Design review: a minibinder against CcmA from Spirochaetaceae

Target, the integral membrane protein CcmA (possibly one domain of it): MSDLRVRNIDEDEIDTVLGEDVEFQGDISFDNLVLIKGQVNGQLHSTSDVFISPTARVHAELDAQVISVKGSVQGDIRALRRLELFSTSSISGSIQTPDMIMQSGARFNGSCRMDVDSDMDIRSKGE
Starting binder, a 64-residue minibinder: SPFKIIIRFKGGKEIVIEEVEEIEDALEEAAEYWGGDEKKIKEMENLLKKVAKQMANAPMLLKQ

The two are predicted to dock like this:
């Protein structure tokens, strides 16, 4: 009964790909689905979803809607809708997400916060 | 700080992109590195189009 709420995404349909033999360093933002197969250092943001393949090594801050991890991430992860940690994943650092799926075998060392509606709803509490 | 993107290839080649005008040259260098591997060149082309869009939309205040 380990059914996961993981979307069935065809990787061949993702046209923004950081390839396996490339190391990318810098701060970059996307407005679309992104597939990471190589190394990333810096910051990576997407207004959509990010998929991190088993070959990927990410040393970065990641910020996206859904982040699916099958590879290695060292850094801070902010998944605004959901973080999916597959059995091959390894995470070191901090996680902020309202929803998380973690398969057996996934490794995580760090902290996790799941209260992401933080800043705003300042309903006149008189403060 | 201005955008600065560094792309390193497995064989040690490094491409530095600091201005949008450098992206076409960067793609040519990647194409030479991969020796005509059309899939890898296409993936880099798609990626660099997104980088170019990001650079073109960067806040102009930071470049002064």
């Amino acid at each position: 009964m380990s059914d996961l709420r993981v979307r069935n995404i065809d990787e061949d349909e993702i046209d923004t790909v950081l390839g396996e033999d490339v190391e990318f360093q810098g701060d970059i933002s996307f407005d679309n689905l992104v597939l990471i197969k190589g190394q990333v250092n810096g910051q990576l943001h997407s207004t959509s979803d990010v998929f991190i393949s088993p070959t990927a090594r990410v040393h970065a801050e990641l910020d996206a809607q859904v982040i699916s991890v099958k590879g290695s991430v060292q850094g801070d992860i902010r998944a605004l809708r959901r973080l999916e940690l597959f059995s091959t994943s390894s995470i070191s650092g901090s996680i902020q997400t309202p929803d998380m799926i973690m398969q057996s075998g996934a490794r995580f060392n760090g902290s996790c916060r799941m209260d992401v509606d933080s800043d705003m709803d300042i309903r006149s509490k008189g403060e | 700080s201005p955008f600065k993107i560094i792309i390193r290839f497995k064989g040690g080649k490094e491409i530095v992109i600091e201005e949008v005008e450098e992206i076409e040259d960067a793609l040519e260098e990647a194409a030479e590195y991969w020796g005509g591997d059309e899939k890898k060149i296409k993936e880099m082309e798609n990626l660099l189009k997104k980088v170019a869009k990001q650079m073109a939309n960067a806040p102009m205040l930071l470049k002064q």

CcmA is involved in determining cell shape. The site on it is mostly strand, running from T16 to L18 and again from V22 to F30, with loop residues D15, G19, D21, D31, N32 and K37 around it. It mixes greasy side chains (V17, L18, V22, F24, I28, F30) with acids (D15, D21, E23, D27, D31). Structures and outcomes here are all computed; no measurement has confirmed the direction of any change.

The starting binder meets this site with a strand and a helix. On the strand, I5 and I7 sit against the target's F24, the backbone of I6 hydrogen-bonds with Q25, and R8 forms a salt bridge with E23. On the helix, L47 lies against L18, F24 and F30, while K40 pairs with D21 and K50 and K53 pair with D31. The side chains of N46 and Q54 hydrogen-bond to the target's backbone. This design is the first reference, and each variant is compared with the reference of its moment.

The first variant is I7K/K40N/Q54W. It is predicted to bind about as well as the reference, which stays. K7 gives up V22 and F24 for a salt bridge with the target's D21, while N40 loses the one K40 made there. W54 still covers I28 and S29 but drops the hydrogen bonds to the backbone of D27 and S29. One charge pair replacing another may be why little changes.

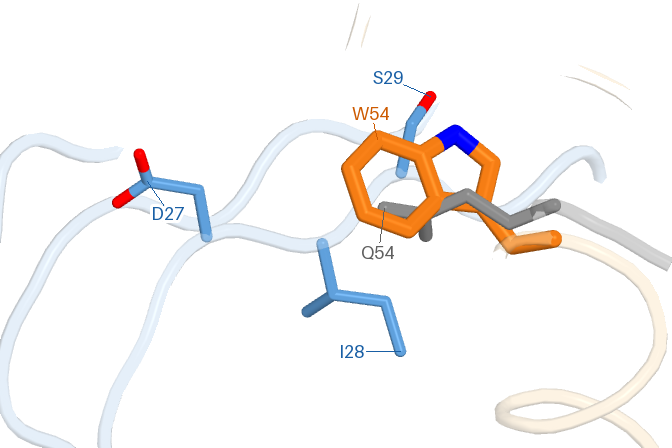
Close-up of Q54W, with the old side chain in gray, the new one in orange and the target's D27, I28 and S29 in blue. Dashes in these pictures mark polar contacts in a single prediction; the text goes by what most predictions agree on, which may be fewer bonds.

Next comes I7R/R8N/F9I, all on the strand. The prediction is far worse binding, and the reference stays. R7 leaves V22 and F24 and only grazes D21. N8 keeps a backbone hydrogen bond, now with D21, but the salt bridge with E23 is gone, as is L47's contact with F24. Losing a charge pair and greasy contact together probably hurts, though the three swaps cannot be separated.

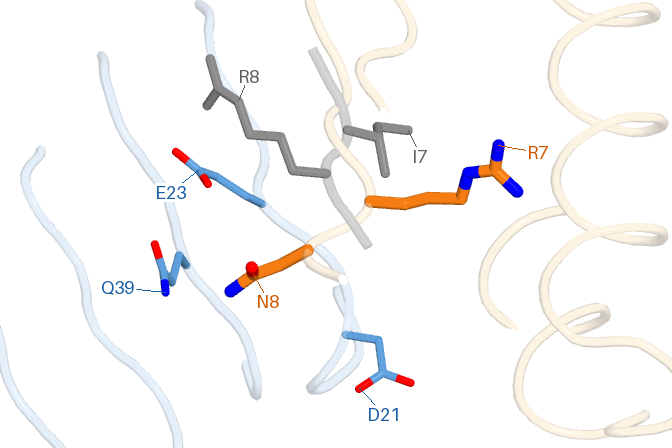
Close-up of I7R and R8N, with the old binder laid onto the new pose and the target's D21, E23 and Q39 drawn.

L47Q changes a single residue on the helix. It is predicted to bind far worse, so L47 is kept. The leucine rests on L18, F24 and F30; the glutamine touches V17 and hydrogen-bonds to the backbone of G19. The strand also shifts, pairing with Q25 through K4 instead of I6. A polar side chain is likely a poor substitute among these greasy target residues, even with a new hydrogen bond.

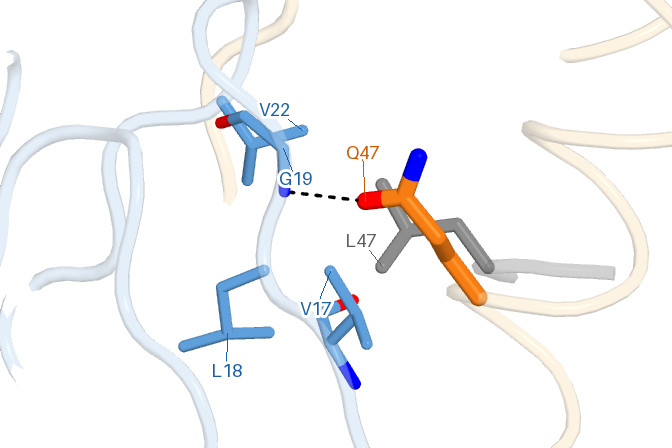
Close-up of L47Q, with the old binder laid onto the new pose and the target's V17, L18, G19 and V22 drawn.

The variant I7D puts an acid on the strand. Computed binding gets worse, and the reference is unchanged. I7 covers V22 and F24, whereas D7 ends up near D21, another acid. F3 gains contact with F24 and G26 as the pose moves, but that does not rescue the variant. Repulsion between like charges, added to the lost greasy contact, is a reasonable explanation.

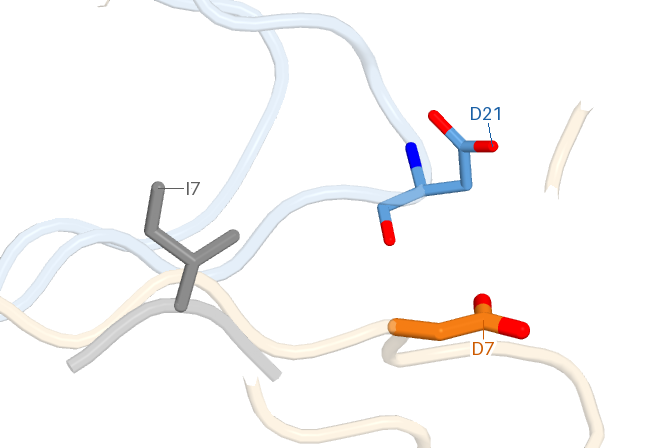
Close-up of I7D, with the old binder laid onto the new pose and the target's D21 drawn.

L47E returns to the helix with a charged side chain. Binding is again predicted to be far worse, and the leucine remains. E47 keeps contact with L18, adds V17 and hydrogen-bonds to the backbone of G19, but loses both F24 and F30. A negative charge probably costs too much in a greasy spot, and one hydrogen bond does not appear to repay it.

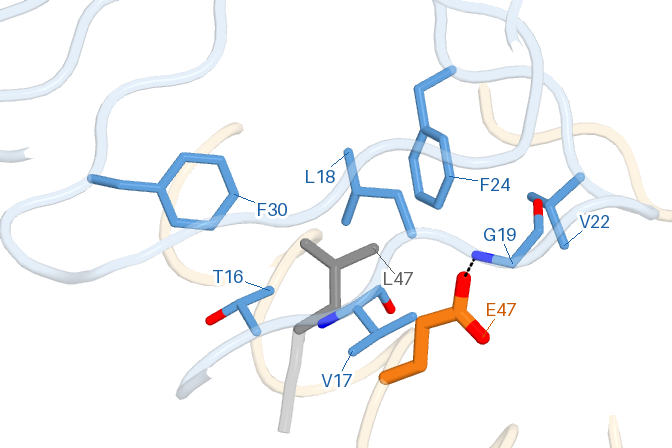
Close-up of L47E, with the target's T16, V17, L18, G19, V22, F24 and F30 drawn.

With L47S, the same position receives a small polar side chain. The model expects far worse binding, and the reference holds. No trustworthy pose comes out for this variant, so there are no new contacts to read. Serine is probably too small and too polar to replace leucine's cover over L18, F24 and F30.

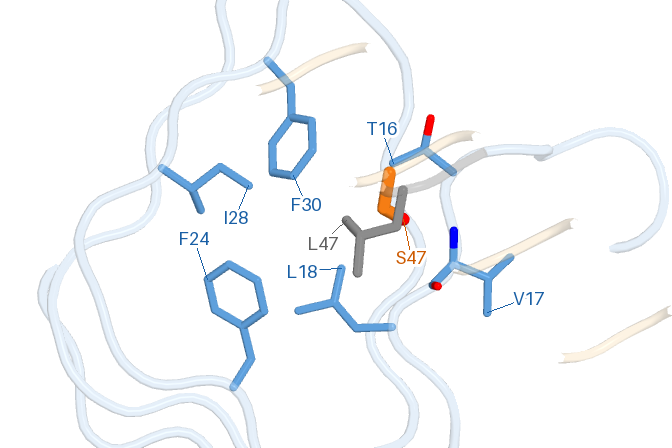
Close-up of L47S, laid onto the earlier design's pose, with the target's T16, V17, L18, F24, I28 and F30 drawn.

L47A/K50E/K53R changes three helix residues at once. It is predicted to bind worse, and none of the swaps is kept. A47 only skims T16, V17 and L18. E50 stays against F30 and hydrogen-bonds to N32, but the salt bridge from K50 to D31 is gone, and R53 makes no lasting contact in place of K53's bridge to D31. Less greasy cover and less positive charge near D31 both fit the result, in unknown shares.

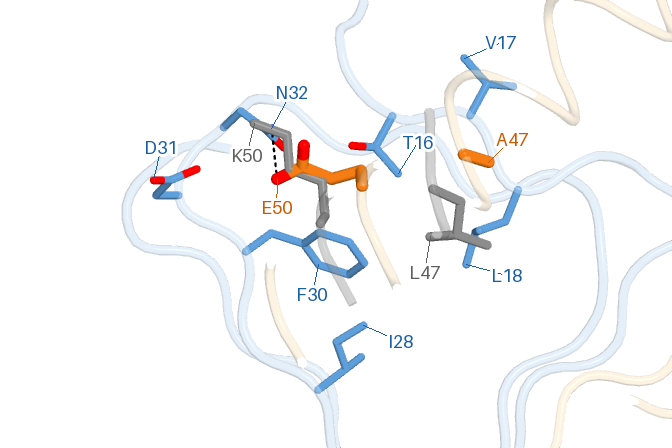
Close-up of L47A and K50E, with the target's T16, V17, L18, I28, F30, D31 and N32 drawn.

I7K/R8N/K40R rearranges the charges facing D21 and E23. The outcome is worse predicted binding, and the reference stays. K7 and R40 both form salt bridges with D21, but N8 no longer pairs with E23. Two positive charges on one acid, with the other left unanswered, may be a poor trade; which swap matters most is not resolved.

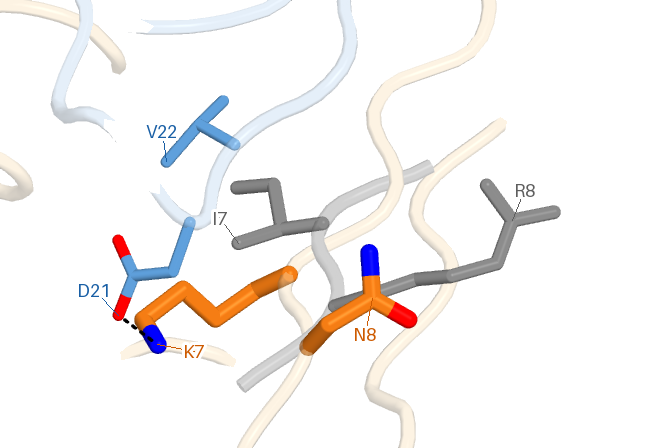
Close-up of I7K and R8N, with the old binder laid onto the new pose and the target's D21 and V22 drawn.

K40I/K50R/V51T also works along the helix. Predicted binding drops by a large margin, and the reference is retained. In the reference, K40 pairs with D21, K50 pairs with D31 and rests on F30, and V51 lightly touches F24. The variant yields no reliable pose, so its contacts cannot be compared. Isoleucine at 40 does remove a charge that suits D21, but the blame cannot be assigned.

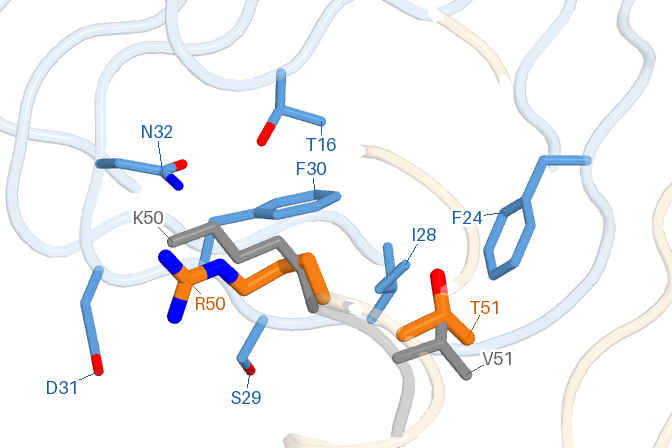
Close-up of K50R and V51T, with the target's T16, F24, I28, S29, F30, D31 and N32 drawn.

I7H/K40N/L47M spans strand and helix. It is predicted to bind worse than the reference, which carries on. H7 keeps V22 but not F24, N40 loses the salt bridge with D21, and M47 touches L18 and V22 while leaving F24 and F30. Methionine is still greasy, so the lost charge at 40 may contribute as much as the change at 47.

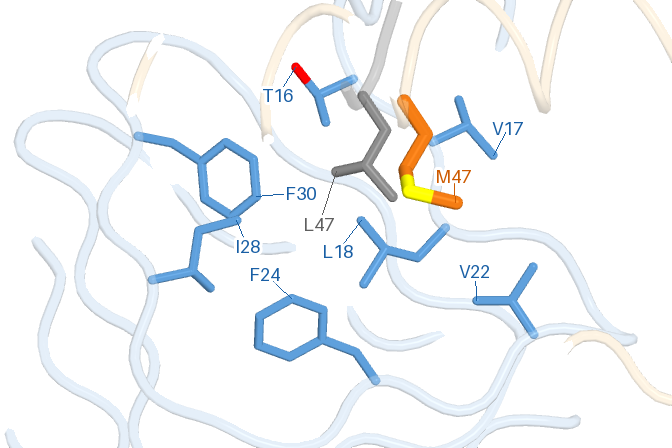
Close-up of L47M, with the target's T16, V17, L18, V22, F24, I28 and F30 drawn.

I6Q is a lone swap on the strand. Binding is predicted to be worse, and I6 stays. The new residue keeps the old one's listed contacts: its backbone hydrogen-bonds with Q25 and it rests on that same residue. Nearby, I5 loses G26 and R8 loses some of its contact with E23. These small losses explain the result only in part.

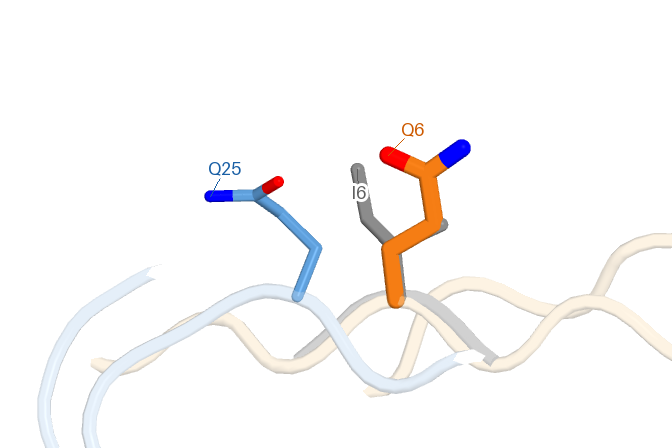
Close-up of I6Q, with the target's Q25 drawn.

K40T/E43S/Q54E alters the helix at three points. The computed result is far worse binding, with nothing carried forward. T40 has no steady contact where K40 paired with D21, and S43 only brushes V17 and D15. E54 still lies on I28 and S29 but loses the hydrogen bonds to the backbone of D27 and S29. Removing a positive charge near D21 and adding a negative one near D27 is a likely handicap on so acidic a site.

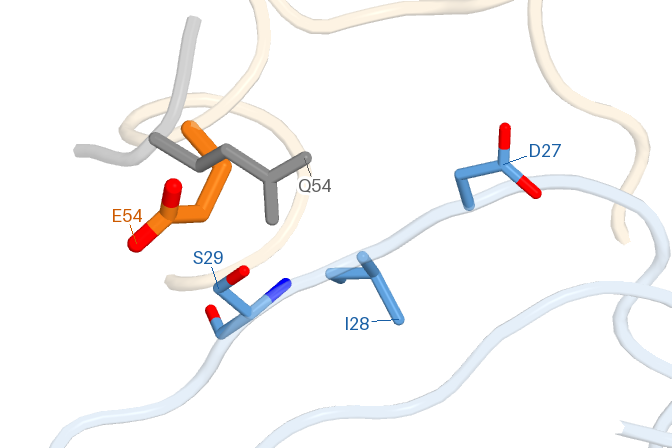
Close-up of Q54E, with the target's D27, I28 and S29 drawn.

N46R/L47K/K50Y alters a cluster on the helix. It too is predicted to bind far worse, and the reference is unchanged. R46 loses N46's hydrogen bond to the backbone of D15, and K47 touches V17 but not L18, F24 or F30. Y50 holds F30 and hydrogen-bonds to N32, yet gives up the salt bridge with D31. A charged side chain in leucine's greasy setting is one plausible cause among three.

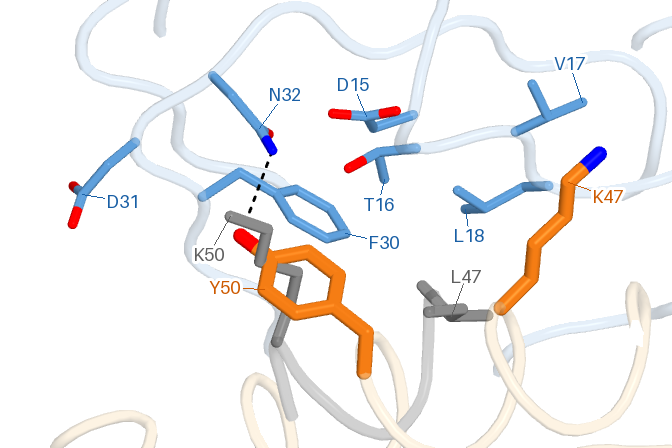
Close-up of L47K and K50Y, with the target's D15, T16, V17, L18, F30, D31 and N32 drawn.

Q54H is a single swap near the end of the binding helix. It is predicted to bind better, and H54 is carried forward in the new reference. The histidine still rests on I28 and S29, but the hydrogen bonds to the backbone of D27 and S29 are not seen, and I5, I7 and L47 each lose a contact. The listed contacts therefore do not explain the gain, although the swap alone accounts for it.

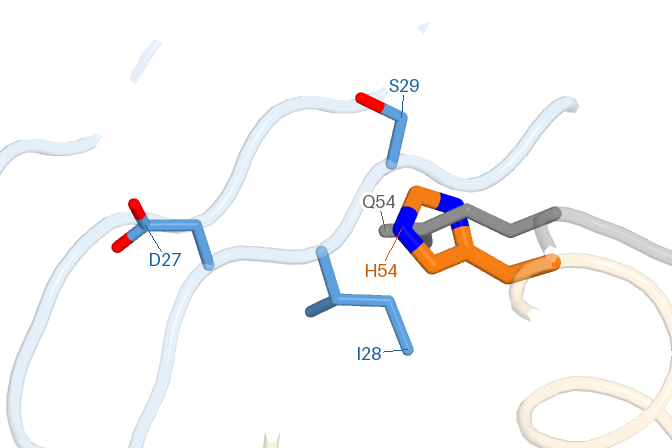
Close-up of Q54H, with the target's D27, I28 and S29 drawn.

In the new reference, the strand pairs differently: the backbone of K4 hydrogen-bonds with Q25, that of I6 with E23 and that of R8 with D21. I6P/I7V/K50L is built on this. Its predicted binding is far worse, and the reference stays. No dependable pose emerges. Proline has no backbone N-H to offer a strand partner, and leucine cannot replace K50's salt bridge with D31, so either swap could be responsible.

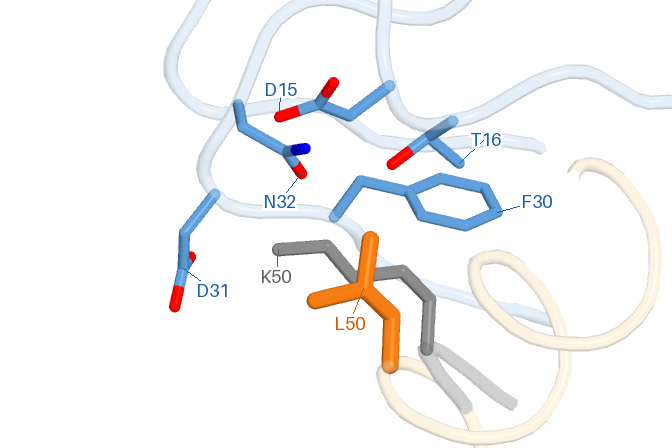
Close-up of K50L, with the target's D15, T16, F30, D31 and N32 drawn.

I6L/R8K/K40G touches both strand and helix. The model rates its binding as worse, and the swaps are dropped. L6 now pairs with Q25 and K8 with E23 through their backbones, and I7 regains F24. However, the salt bridges from R8 to E23 and from K40 to D21 both disappear. Lost charge pairing probably outweighs the gained contacts.

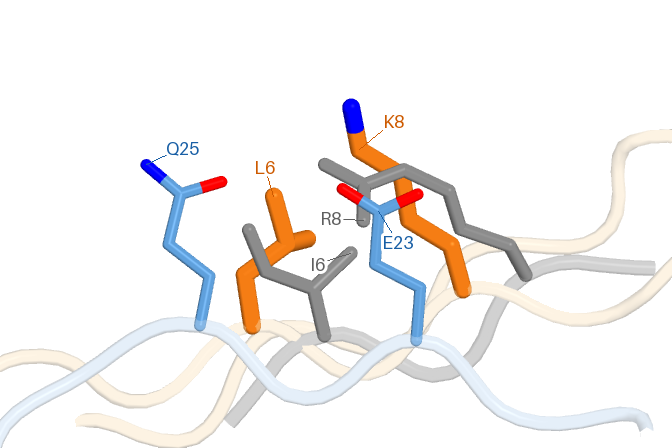
Close-up of I6L and R8K, with the old binder laid onto the new pose and the target's E23 and Q25 drawn.

P2A/K39Y/K50G follows. It is predicted to bind worse, leaving the reference in place. A2 loses a light touch on Q25, G26 and D27, and Y39 skims K37, where K39 had sat near a like charge. G50 keeps only a trace of contact with F30 and loses the salt bridge with D31 and the hydrogen bond to N32. Glycine has no side chain to do that work, which probably matters, but the swaps came together.

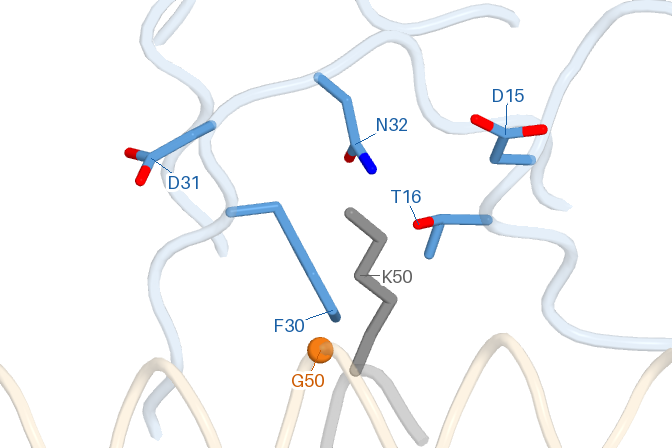
Close-up of K50G, with the target's D15, T16, F30, D31 and N32 drawn.

P2H/K40Y/H54L changes the chain's start and two helix positions. Predicted binding falls far below the reference, which keeps its proline, lysine and histidine. The variant has no pose firm enough to interpret. Tyrosine lacks the charge with which K40 pairs with D21, and leucine replaces a polar histidine; either could contribute.

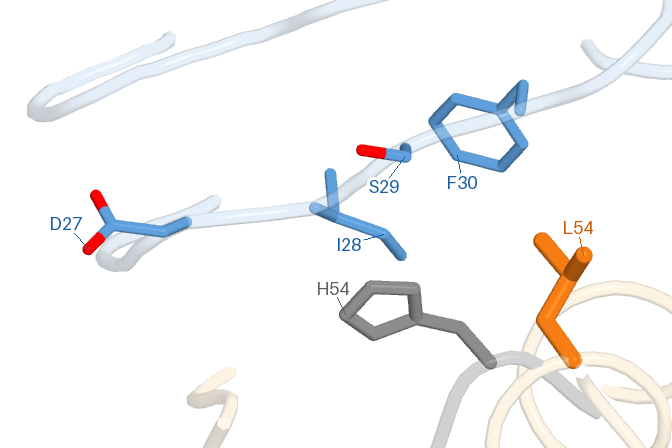
Close-up of H54L, with the target's D27, I28, S29 and F30 drawn.

F3N/K4P/F9L reworks the strand and the loop before it. It is predicted to bind better, and all three swaps join H54 in the reference. N3 gives up F24 and lightly meets D27. P4 loses K4's backbone hydrogen bond with Q25 and only skims Q25 and G26, while L9 lightly touches D21 and V22. I7 regains F24. Proline's missing backbone N-H may discourage pairing through residue 4, but no single swap can be credited.

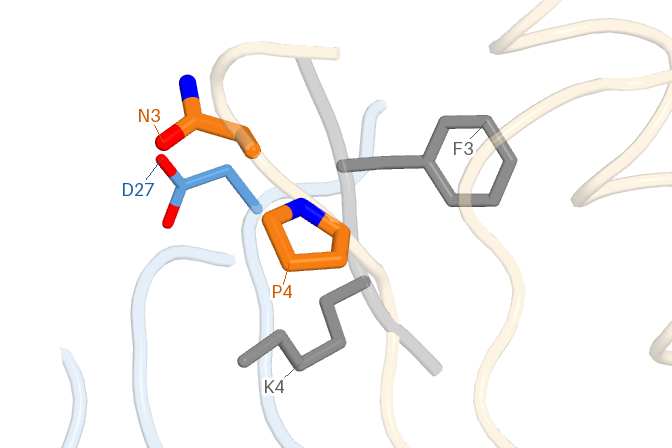
Close-up of F3N and K4P, with the old binder laid onto the new pose and the target's D27 drawn.

This last variant is the best design overall, carrying F3N, K4P, F9L and Q54H, and it is predicted to bind far better than the starting binder.

Final design: SPNPIIIRLKGGKEIVIEEVEEIEDALEEAAEYWGGDEKKIKEMENLLKKVAKHMANAPMLLKQ

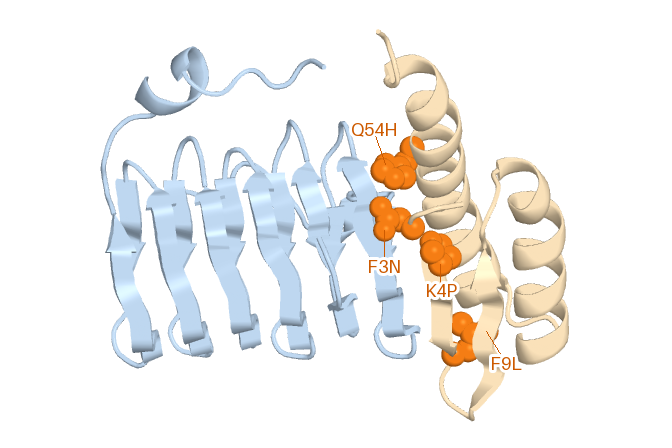
The whole final complex, with the target in pale blue, the binder in pale orange and the side chains that differ from the start shown as orange spheres.

In its computed structure, the backbone of I6 again pairs with Q25 and that of R8 with E23. H54 hydrogen-bonds to the backbone of D27 and S29 and rests on I28.

What the predictions favor for this target is a greasy core framed by positive charge. The clearest position is 47: leucine suits the patch around L18, F24 and F30, and glutamine, glutamate and serine are each predicted to be much worse on their own. Alanine, methionine and lysine appear only in losing combinations, so the case against them is softer.

On the strand, I7 is best kept greasy to meet F24. Aspartate there is unfavorable by itself, while lysine is roughly neutral in one combination and part of a loss in another. I6 also looks worth keeping: glutamine alone is worse, and leucine and proline occur only in losing groups.

The acids call for basic partners: R8 for E23, K40 for D21, and K50 with K53 for D31. No replacement at these positions appears in an improved variant, but all were tested in company, and one without K40 held level, so this is a tendency and not a proof. At 54, histidine is the supported choice, for reasons the contacts leave open. At the start of the chain, N3, P4 and L9 are favored as a set. The things to avoid are polar or acidic side chains at 47, an acid at 7, and giving up positive charge beside D21, E23 and D31 without a replacement.